Side-chain changes in a nanobody modelled against the protease Prp

The target was the ribosomal processing cysteine protease Prp from an Acholeplasmataceae bacterium, or possibly one domain of it: MITYKQSFNQKNLESITISGHALFAPYGEDIVCAAVSTAVIMTINAIEKLNEKENIKVDLKEGYVKITVSKLTEVVRGLLENLIYSLDDIKSQFPKYLKEE

The starting binder was a nanobody (VHH) of 119 residues: QVKLQESGGGLVQPGESLTLSCAVSVRISSIWLLGWYRQAPGKQREMVASIISLSIGVYLDSVKGRFTVSRDNTKNTVKLQMNSLKPEDTAIYYCNARRPSSASIESYWGQGTQVTVSS

Modelled complex:
């Protein structure tokens, strides 16, 4: 089971936290784990590629990632909203494996 | 078959620096999670540093500001710059690469390189 959670300051996205036992791990041959891990890494790569890495902070450990917004630009907003859109889609198809808190 | 080979370990005095290098036998891509782990005698292996993108690094709290992880995708290498080394940094250091596959996350480990900081 992987969970994800959004945190807002008023209406502004402040952070996305994604956690689960198999997140970023070779544990349990889980297609949902691979899909979620790829979506997170691609989103972070896109933020860096668009020269916006200074506007986020990433905290990573075994089974856990948190993306904290330090400056909410249109680029950061759009890419993080696309990450949530993708996670919502995966959740709808695999509700036993991914849920929002 | 992906192979990882660490180099650059050794014996140093406190306050000195070392650079560890990890050669990867295949092309590394932007979606791989690359990093360094360490294991001291009698302790659990712990993540020291991971690099998510080209330059976004995440660090164990005790090494922040002293260690820097980097990657060079054109040379298929991952490096760990270790400055201001302390006796508590003494450990075997392992390179790790993780990549998504069609069904899971694949994980690869190097053989390890010894870093010893004299007390």
């Amino acid at each position: 089971m992987i969970t994800y959670k959004q945190s807002f300051n008023q209406k502004n996205l402040e952070s996305i936290t994604i956690s689960g036992h198999a997140l970023f791990a070779p544990y349990g041959e889980d297609i949902v784990c691979a899909a979620v891990s790829t979506a997170v890494i691609m989103t972070i790569n896109a933020i860096e590629k668009l020269n916006e890495k200074e506007n986020i902070k990433v905290d990573l450990k075994e089974g856990y990632v948190k993306i904290t917004v330090s400056k909410l630009t249109e680029v950061v907003r759009g890419l993080l909203e696309n990450l949530i859109y993708s996670l919502d889609d995966i959740k709808s198809q695999f509700p036993k494996y991914l849920k929002e808190e | 078959q992906v192979k990882l080979q660490e180099s650059g370990g050794g014996l140093v005095q406190p306050g000195e620096s070392l650079t560890l290098s990890c050669a990867v036998s295949v092309r590394i891509s932007s979606i791989w999670l690359l990093g360094w782990y360490r294991q001291a005698p009698g302790k659990q292996r712990e993540m020291v540093a991971s690099i998510i993108s080209l330059s976004i690094g995440v660090y164990l709290d005790s090494v922040k500001g002293r260690f820097t992880v980097s990657r060079d995708n054109t040379k298929n290498t991952v490096k760990l710059q270790m400055n201001s080394l302390k006796p508590e940094d003494t450990a075997i250091y392992y390179c790790n690469a993780r990549r998504p596959s069609s069904a899971s996350i694949e994980s690869y480990w190097g053989q390890g390189t010894q870093v010893t900081v004299s007390s």

The site on the target comprised a loop from F24 to D30, helical residues from I31 to K53, and a strand from V58 to K61 with E62 just beyond. It mixed nonpolar side chains, such as F24, I41 and L60, with acidic ones, such as E29, D30 and E48. Both chains are numbered sequentially, without an antibody numbering scheme, and mutations always refer to the binder. All structures were predictions, and every effect on binding was computed from them rather than measured. Each trial was built on, and compared with, the best design so far, called the current lead.

1. The first trial combined L54E and I56L in CDR2 with A103D in CDR3. L54 had hydrogen-bonded through its backbone to target E48, I56 had rested against target K53 and V58, and A103 had shared a backbone hydrogen bond with target D30. The variant was predicted to bind worse and was dropped. No reliable pose emerged. Placing acids near E48 and D30 may have caused repulsion, but the mutations could not be judged separately.

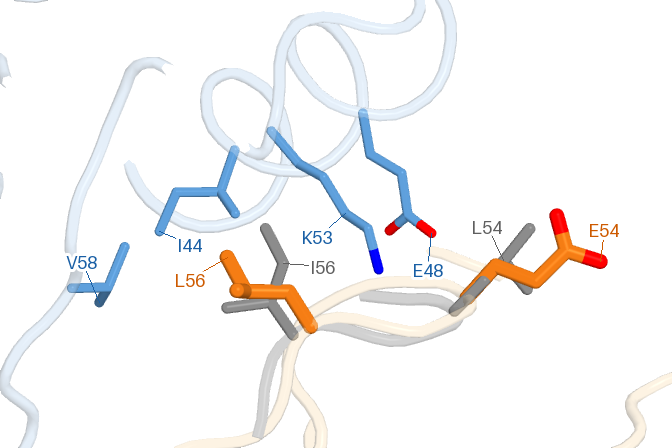
I56L and L54E near target I44, E48, K53 and V58, with old side chains in gray, new ones in orange and target residues in blue. Each close-up shows one of several predicted models, with close polar atoms joined by dashes; only those that persist from model to model count as bonds in the text.

2. S53I replaced a CDR2 serine that lay against target N45 and hydrogen-bonded to target E48. Predicted affinity fell sharply, and the complex could not be modelled with confidence. Isoleucine has no hydroxyl to offer E48, and its branched bulk probably fitted poorly against the helix.

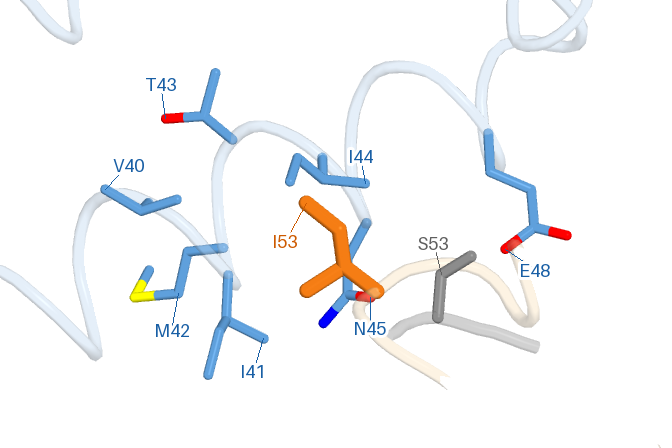
S53I laid onto the earlier design's pose, beside target I41, I44, N45 and E48.

3. I31M in CDR1 was tested with R98K and A103Y in CDR3. Binder I31 had only grazed target T38, I41, M42 and N45. R98 had a hydrogen bond to the target's F24 backbone and a salt bridge to its E62, while A103 had its backbone bond to D30. The modelled interface improved, and this variant became the current lead. M31 settled against T38, I41 and M42, K98 lay on F24 without the arginine's polar contacts, and Y103 touched the target only lightly. Binder S30 added a hydrogen bond to target N45 and binder P100 reached I41, although binder S104 left target E29. Better nonpolar packing on the helix was a plausible explanation, but no mutation was isolated.

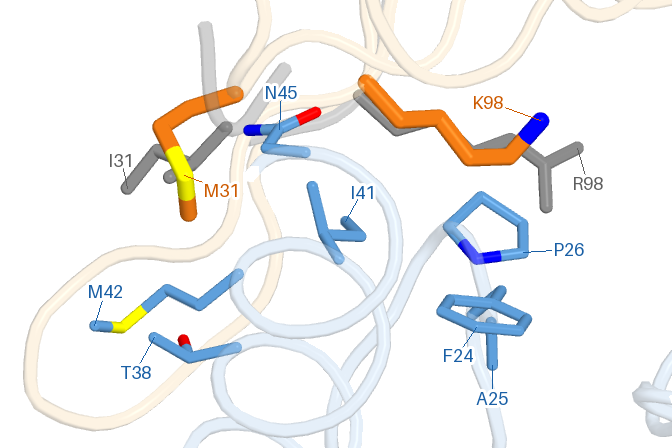
I31M and R98K with target F24, A25, P26, T38, I41, M42 and N45.

4. S104D altered a CDR3 serine that now only brushed target G28 and A34. The calculation strongly disfavored it and gave no dependable pose. The added carboxylate was probably repelled by the target's neighbouring E29 and D30.

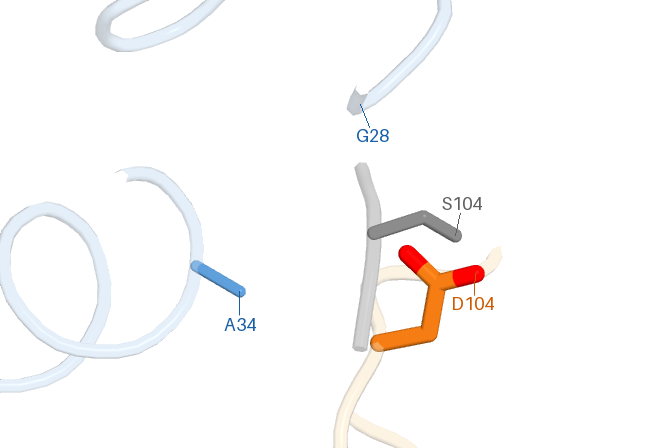
S104D beside target G28 and A34.

5. R99Y, S104K and S107A were introduced together in CDR3. R99 had no consistent partner, S104 lay loosely by target G28 and A34, and S107 rested on target P26. This design was superior by the score and took over as the current lead. K104 packed against target G28 and E29, and binder Y103 also came to lie on E29. A107 kept the P26 contact, while Y99 made no lasting contact. A positive charge plausibly suited this acidic loop, though the other mutations may have contributed.

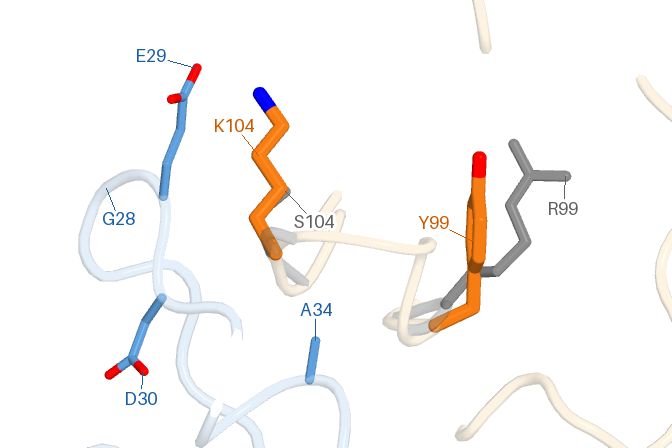
S104K and R99Y, shown with target G28, E29, D30 and A34.

6. I105L exchanged one isomer for another at a CDR3 position nestled against target F24, A25, P26 and C33. The variant was predicted to bind worse. Leucine only skimmed F24, A25 and G28. Hydrogen bonds from binder Y37 to target E62 and from binder Y103 to target D30 disappeared, as did the contact of P100 with target S37. The pocket apparently depended on isoleucine's shape as well as its hydrophobicity.

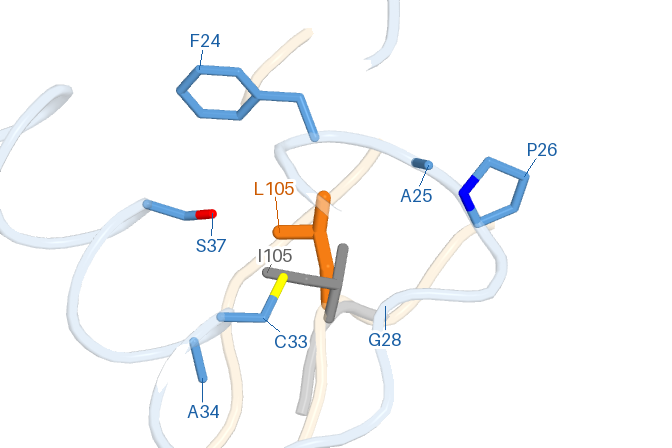
I105L among target F24, A25, P26, G28, C33, A34 and S37.

7. M31W, S55E and Y103N changed all three CDRs. M31 had covered target T38 and I41, S55 had hydrogen-bonded to target E48 and K53, and Y103 had lain on target E29 with a backbone bond to D30. The modelled interface deteriorated severely, leaving no trustworthy pose. Tryptophan may have been too large, glutamate may have repelled E48, and asparagine lacked a ring to lay over E29. Any of these could have been responsible.

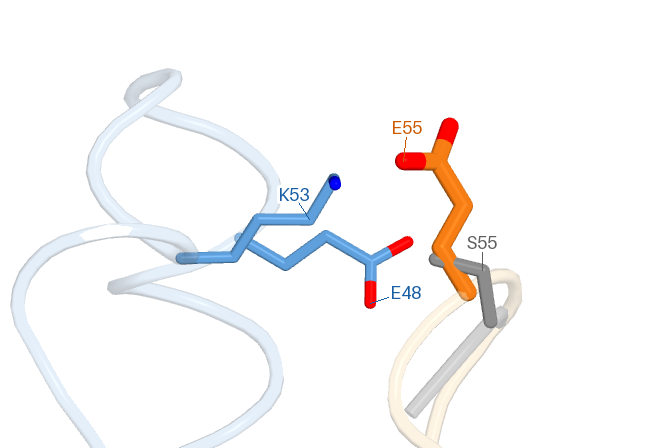
S55E beside target E48 and K53.

8. S50P changed a serine at the start of CDR2 that made only glancing contact with target L60. Predicted affinity rose, and the mutation was carried into the current lead. Proline packed on L60, framework residue M47 gained contact with target K61 and E62, and binder K98 packed on target F24. The nonpolar ring probably matched the leucine better than a hydroxyl had, and it may also have stiffened the backbone.

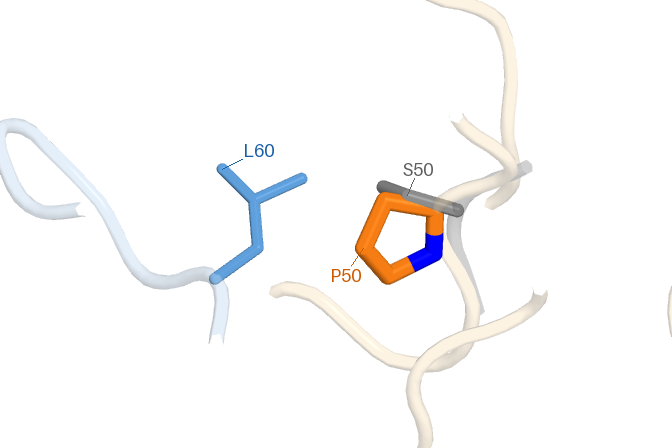
S50P next to target L60.

9. Y103G removed a side chain that rested on target E29, at a position whose backbone hydrogen-bonded to target D30 and I31. The result was inferior by the score. Glycine kept only faint contacts with this stretch. Binder I105 exchanged target C33 for A34, and binder M31 gained target M42. Losing the ring and adding flexibility probably loosened the pairing between the two backbones.

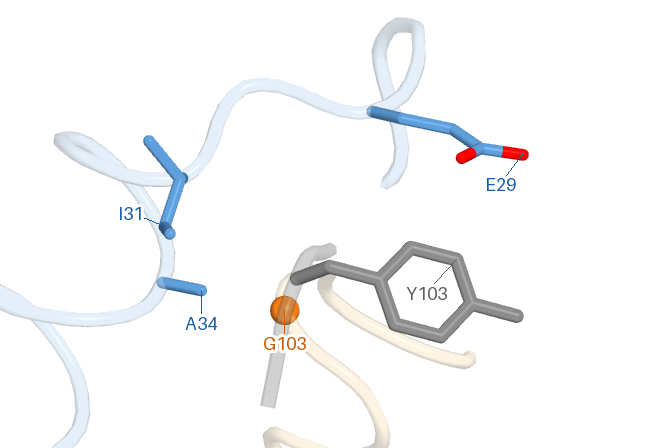
Y103G with target E29, I31 and A34.

10. The next trial joined S53G, I56M and K98R. S53 had hydrogen-bonded to target N45 and E48, binder I56 had contacted target K53 and V58, and K98 now both lay on F24 and formed a salt bridge with E62. The calculation disfavored the combination. G53 lost the serine's hydrogen bonds, M56 extended its packing to target I44 and I56, and R98 kept F24 but bonded to the A25 backbone in place of E62. Binder M31 and L33 gained packing, while Y37, Y103 and I105 each lost some contact. The missing polar links may have outweighed the added nonpolar contact.

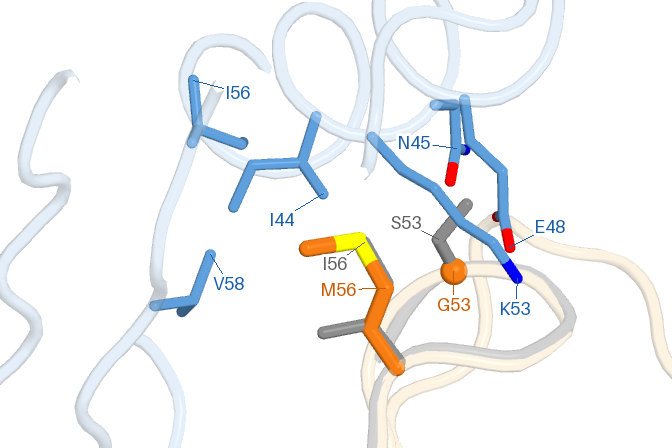
I56M and S53G near target I44, N45, E48, K53, I56 and V58.

11. L54E and K98R were tried again, together with S102G. L54 had its backbone bond to target E48, K98 engaged target F24 and E62, and S102 scarcely reached target I31. Predicted affinity was essentially unchanged, so the current lead stayed. E54 preserved the backbone bond despite bringing a like charge near E48. R98 retained both partners and bonded to the F24 backbone, G102 grazed target A34, and binder Y103 lost its bond to D30. Unless opposing effects cancelled, L54E and K98R seemed tolerable, which cast doubt on either as the sole cause in trials 1 and 10.

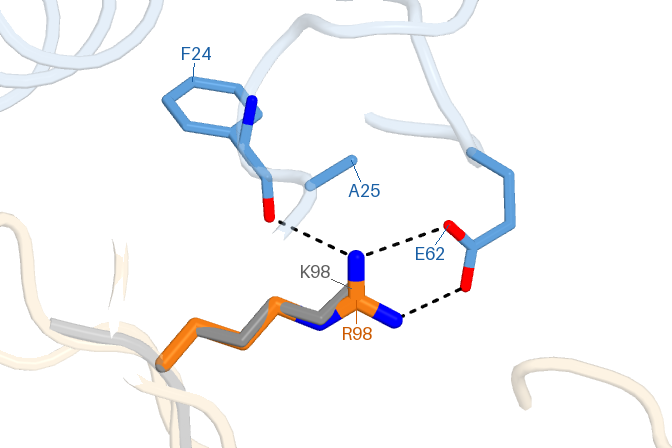
K98R with target F24, A25 and E62.

12. V58R in CDR2 accompanied S102T and Y103S. Binder V58 had lain along target V58, D59 and L60, S102 had been marginal, and Y103 had engaged target E29, D30 and I31. The variant was predicted to bind far worse, and its placement was uncertain. A long, charged arginine may have disrupted the close packing on the strand, while serine gave up the tyrosine ring. Their shares could not be separated.

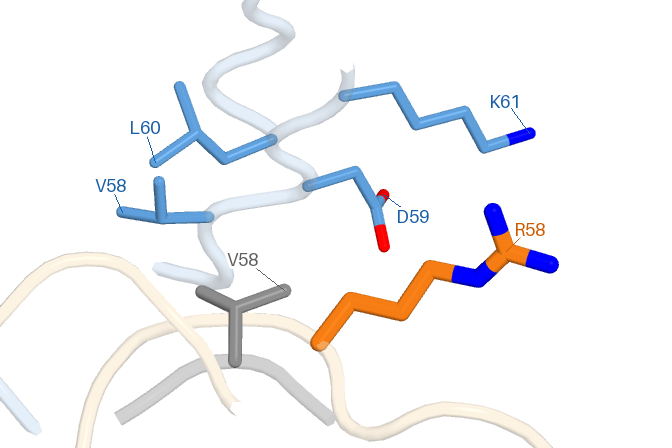
V58R laid onto the earlier design's pose, beside target V58, D59, L60 and K61.

13. M31S shortened the CDR1 side chain that covered target T38 and I41. The modelled interface deteriorated greatly. Serine came only marginally near I41 and N45, and binder Y103 slipped off target E29. This single mutation suggested that the helix needed a nonpolar side chain with enough reach, consistent with a role for I31M in trial 3.

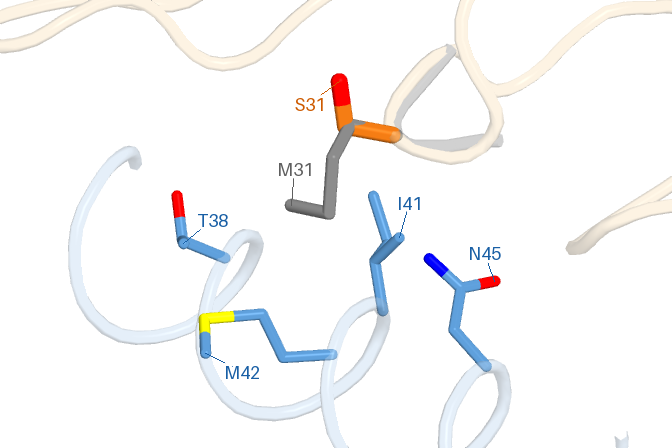
M31S facing target T38, I41, M42 and N45.

14. S30Y replaced a CDR1 serine that hydrogen-bonded to target N45 through both backbone and side chain. The calculation rated the variant about equal, and serine was retained. Tyrosine packed against I41 and N45 instead, while binder K64 came near the like-charged target K57. The new packing may have roughly compensated for the lost bonds.

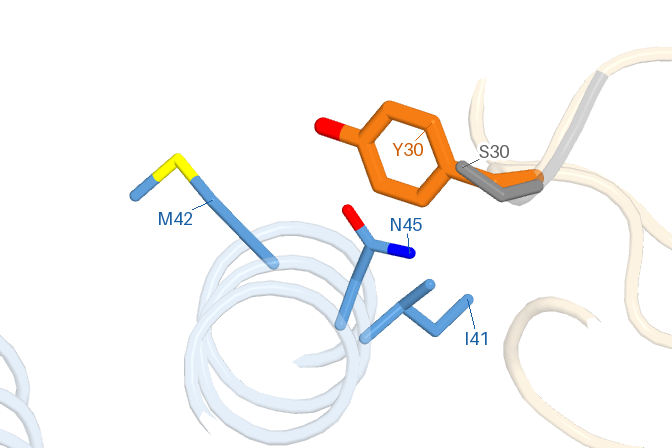
S30Y beside target I41, M42 and N45.

15. P50T, S53T and I56T placed threonines along CDR2. P50 had rested on target L60, S53 had bonded to target N45 and E48, and binder I56 had packed against target K53 and V58. Predicted affinity dropped steeply, with no credible pose. Two nonpolar contacts had been made more polar, and branching at position 53 may have crowded the helix, as suspected for isoleucine. No single cause was established.

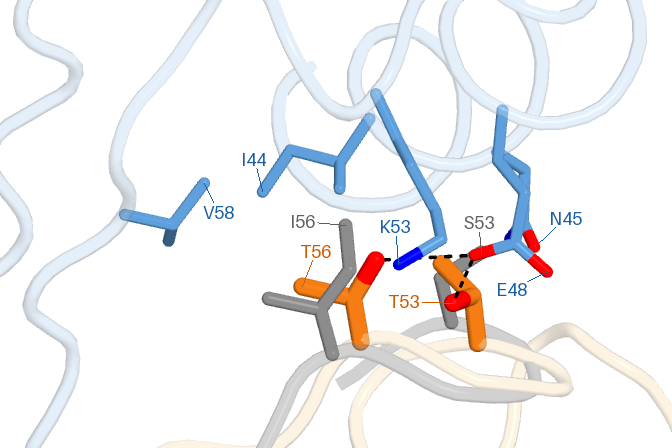
S53T and I56T near target I44, N45, E48, K53 and V58.

16. K104S restored the original serine in place of a lysine that, in the current lead, lay only loosely by target G28, E29, D30 and A34. The reversion was predicted to bind worse. Serine brushed just G28 and A34, and binder Y103 lost both its packing on E29 and its backbone bond to target I31. Lysine thus appeared useful in itself, probably through attraction to the acidic loop, which also fitted the result for aspartate.

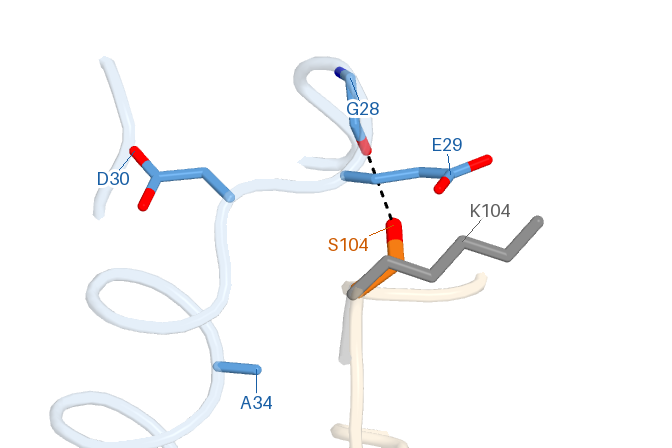
K104S with target G28, E29, D30 and A34.

The best design overall was that of trial 8, carrying I31M, S50P, R98K, R99Y, A103Y, S104K and S107A. It had a confidently modelled interface and was predicted to bind far better than the start.

Its sequence was: QVKLQESGGGLVQPGESLTLSCAVSVRISSMWLLGWYRQAPGKQREMVAPIISLSIGVYLDSVKGRFTVSRDNTKNTVKLQMNSLKPEDTAIYYCNAKYPSSYKIEAYWGQGTQVTVSS

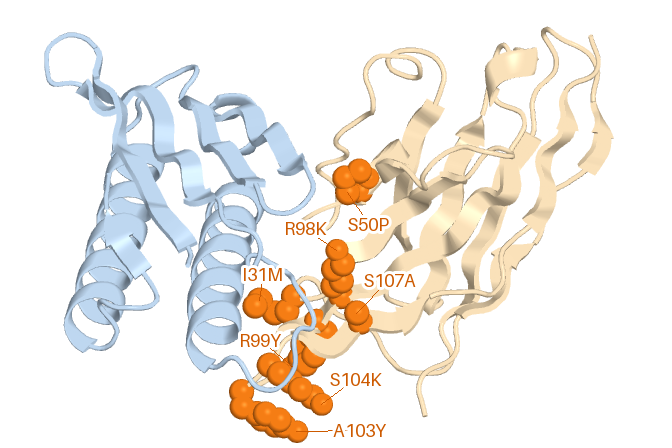
The whole final complex, with the target in pale blue, the binder in pale orange and side chains that differ from the start as orange spheres.

Against the target's helical face, the predictions favored a long, flexible nonpolar residue at binder position 31, with methionine covering T38 and I41. They also favored a small hydrogen-bonding residue at 53, with serine engaging N45 and E48 and S55 adding further bonds. Along the target's strand they favored proline at binder position 50, beside the nonpolar I56 and V58, which were changed only in combinations. At the target's loop they favored isoleucine at binder position 105, tyrosine over glycine at 103, and lysine at 104. Either lysine or arginine at 98 could span target F24 and E62, and position 30 accepted serine or tyrosine.

The clearest changes to avoid, by the calculation, were an acid at binder position 104, isoleucine at 53, serine at 31, leucine at 105 and glycine at 103. Added negative charge appeared most costly beside target E29 and D30, whereas it seemed tolerable at binder position 54, whose hydrogen bond to the target came from the backbone.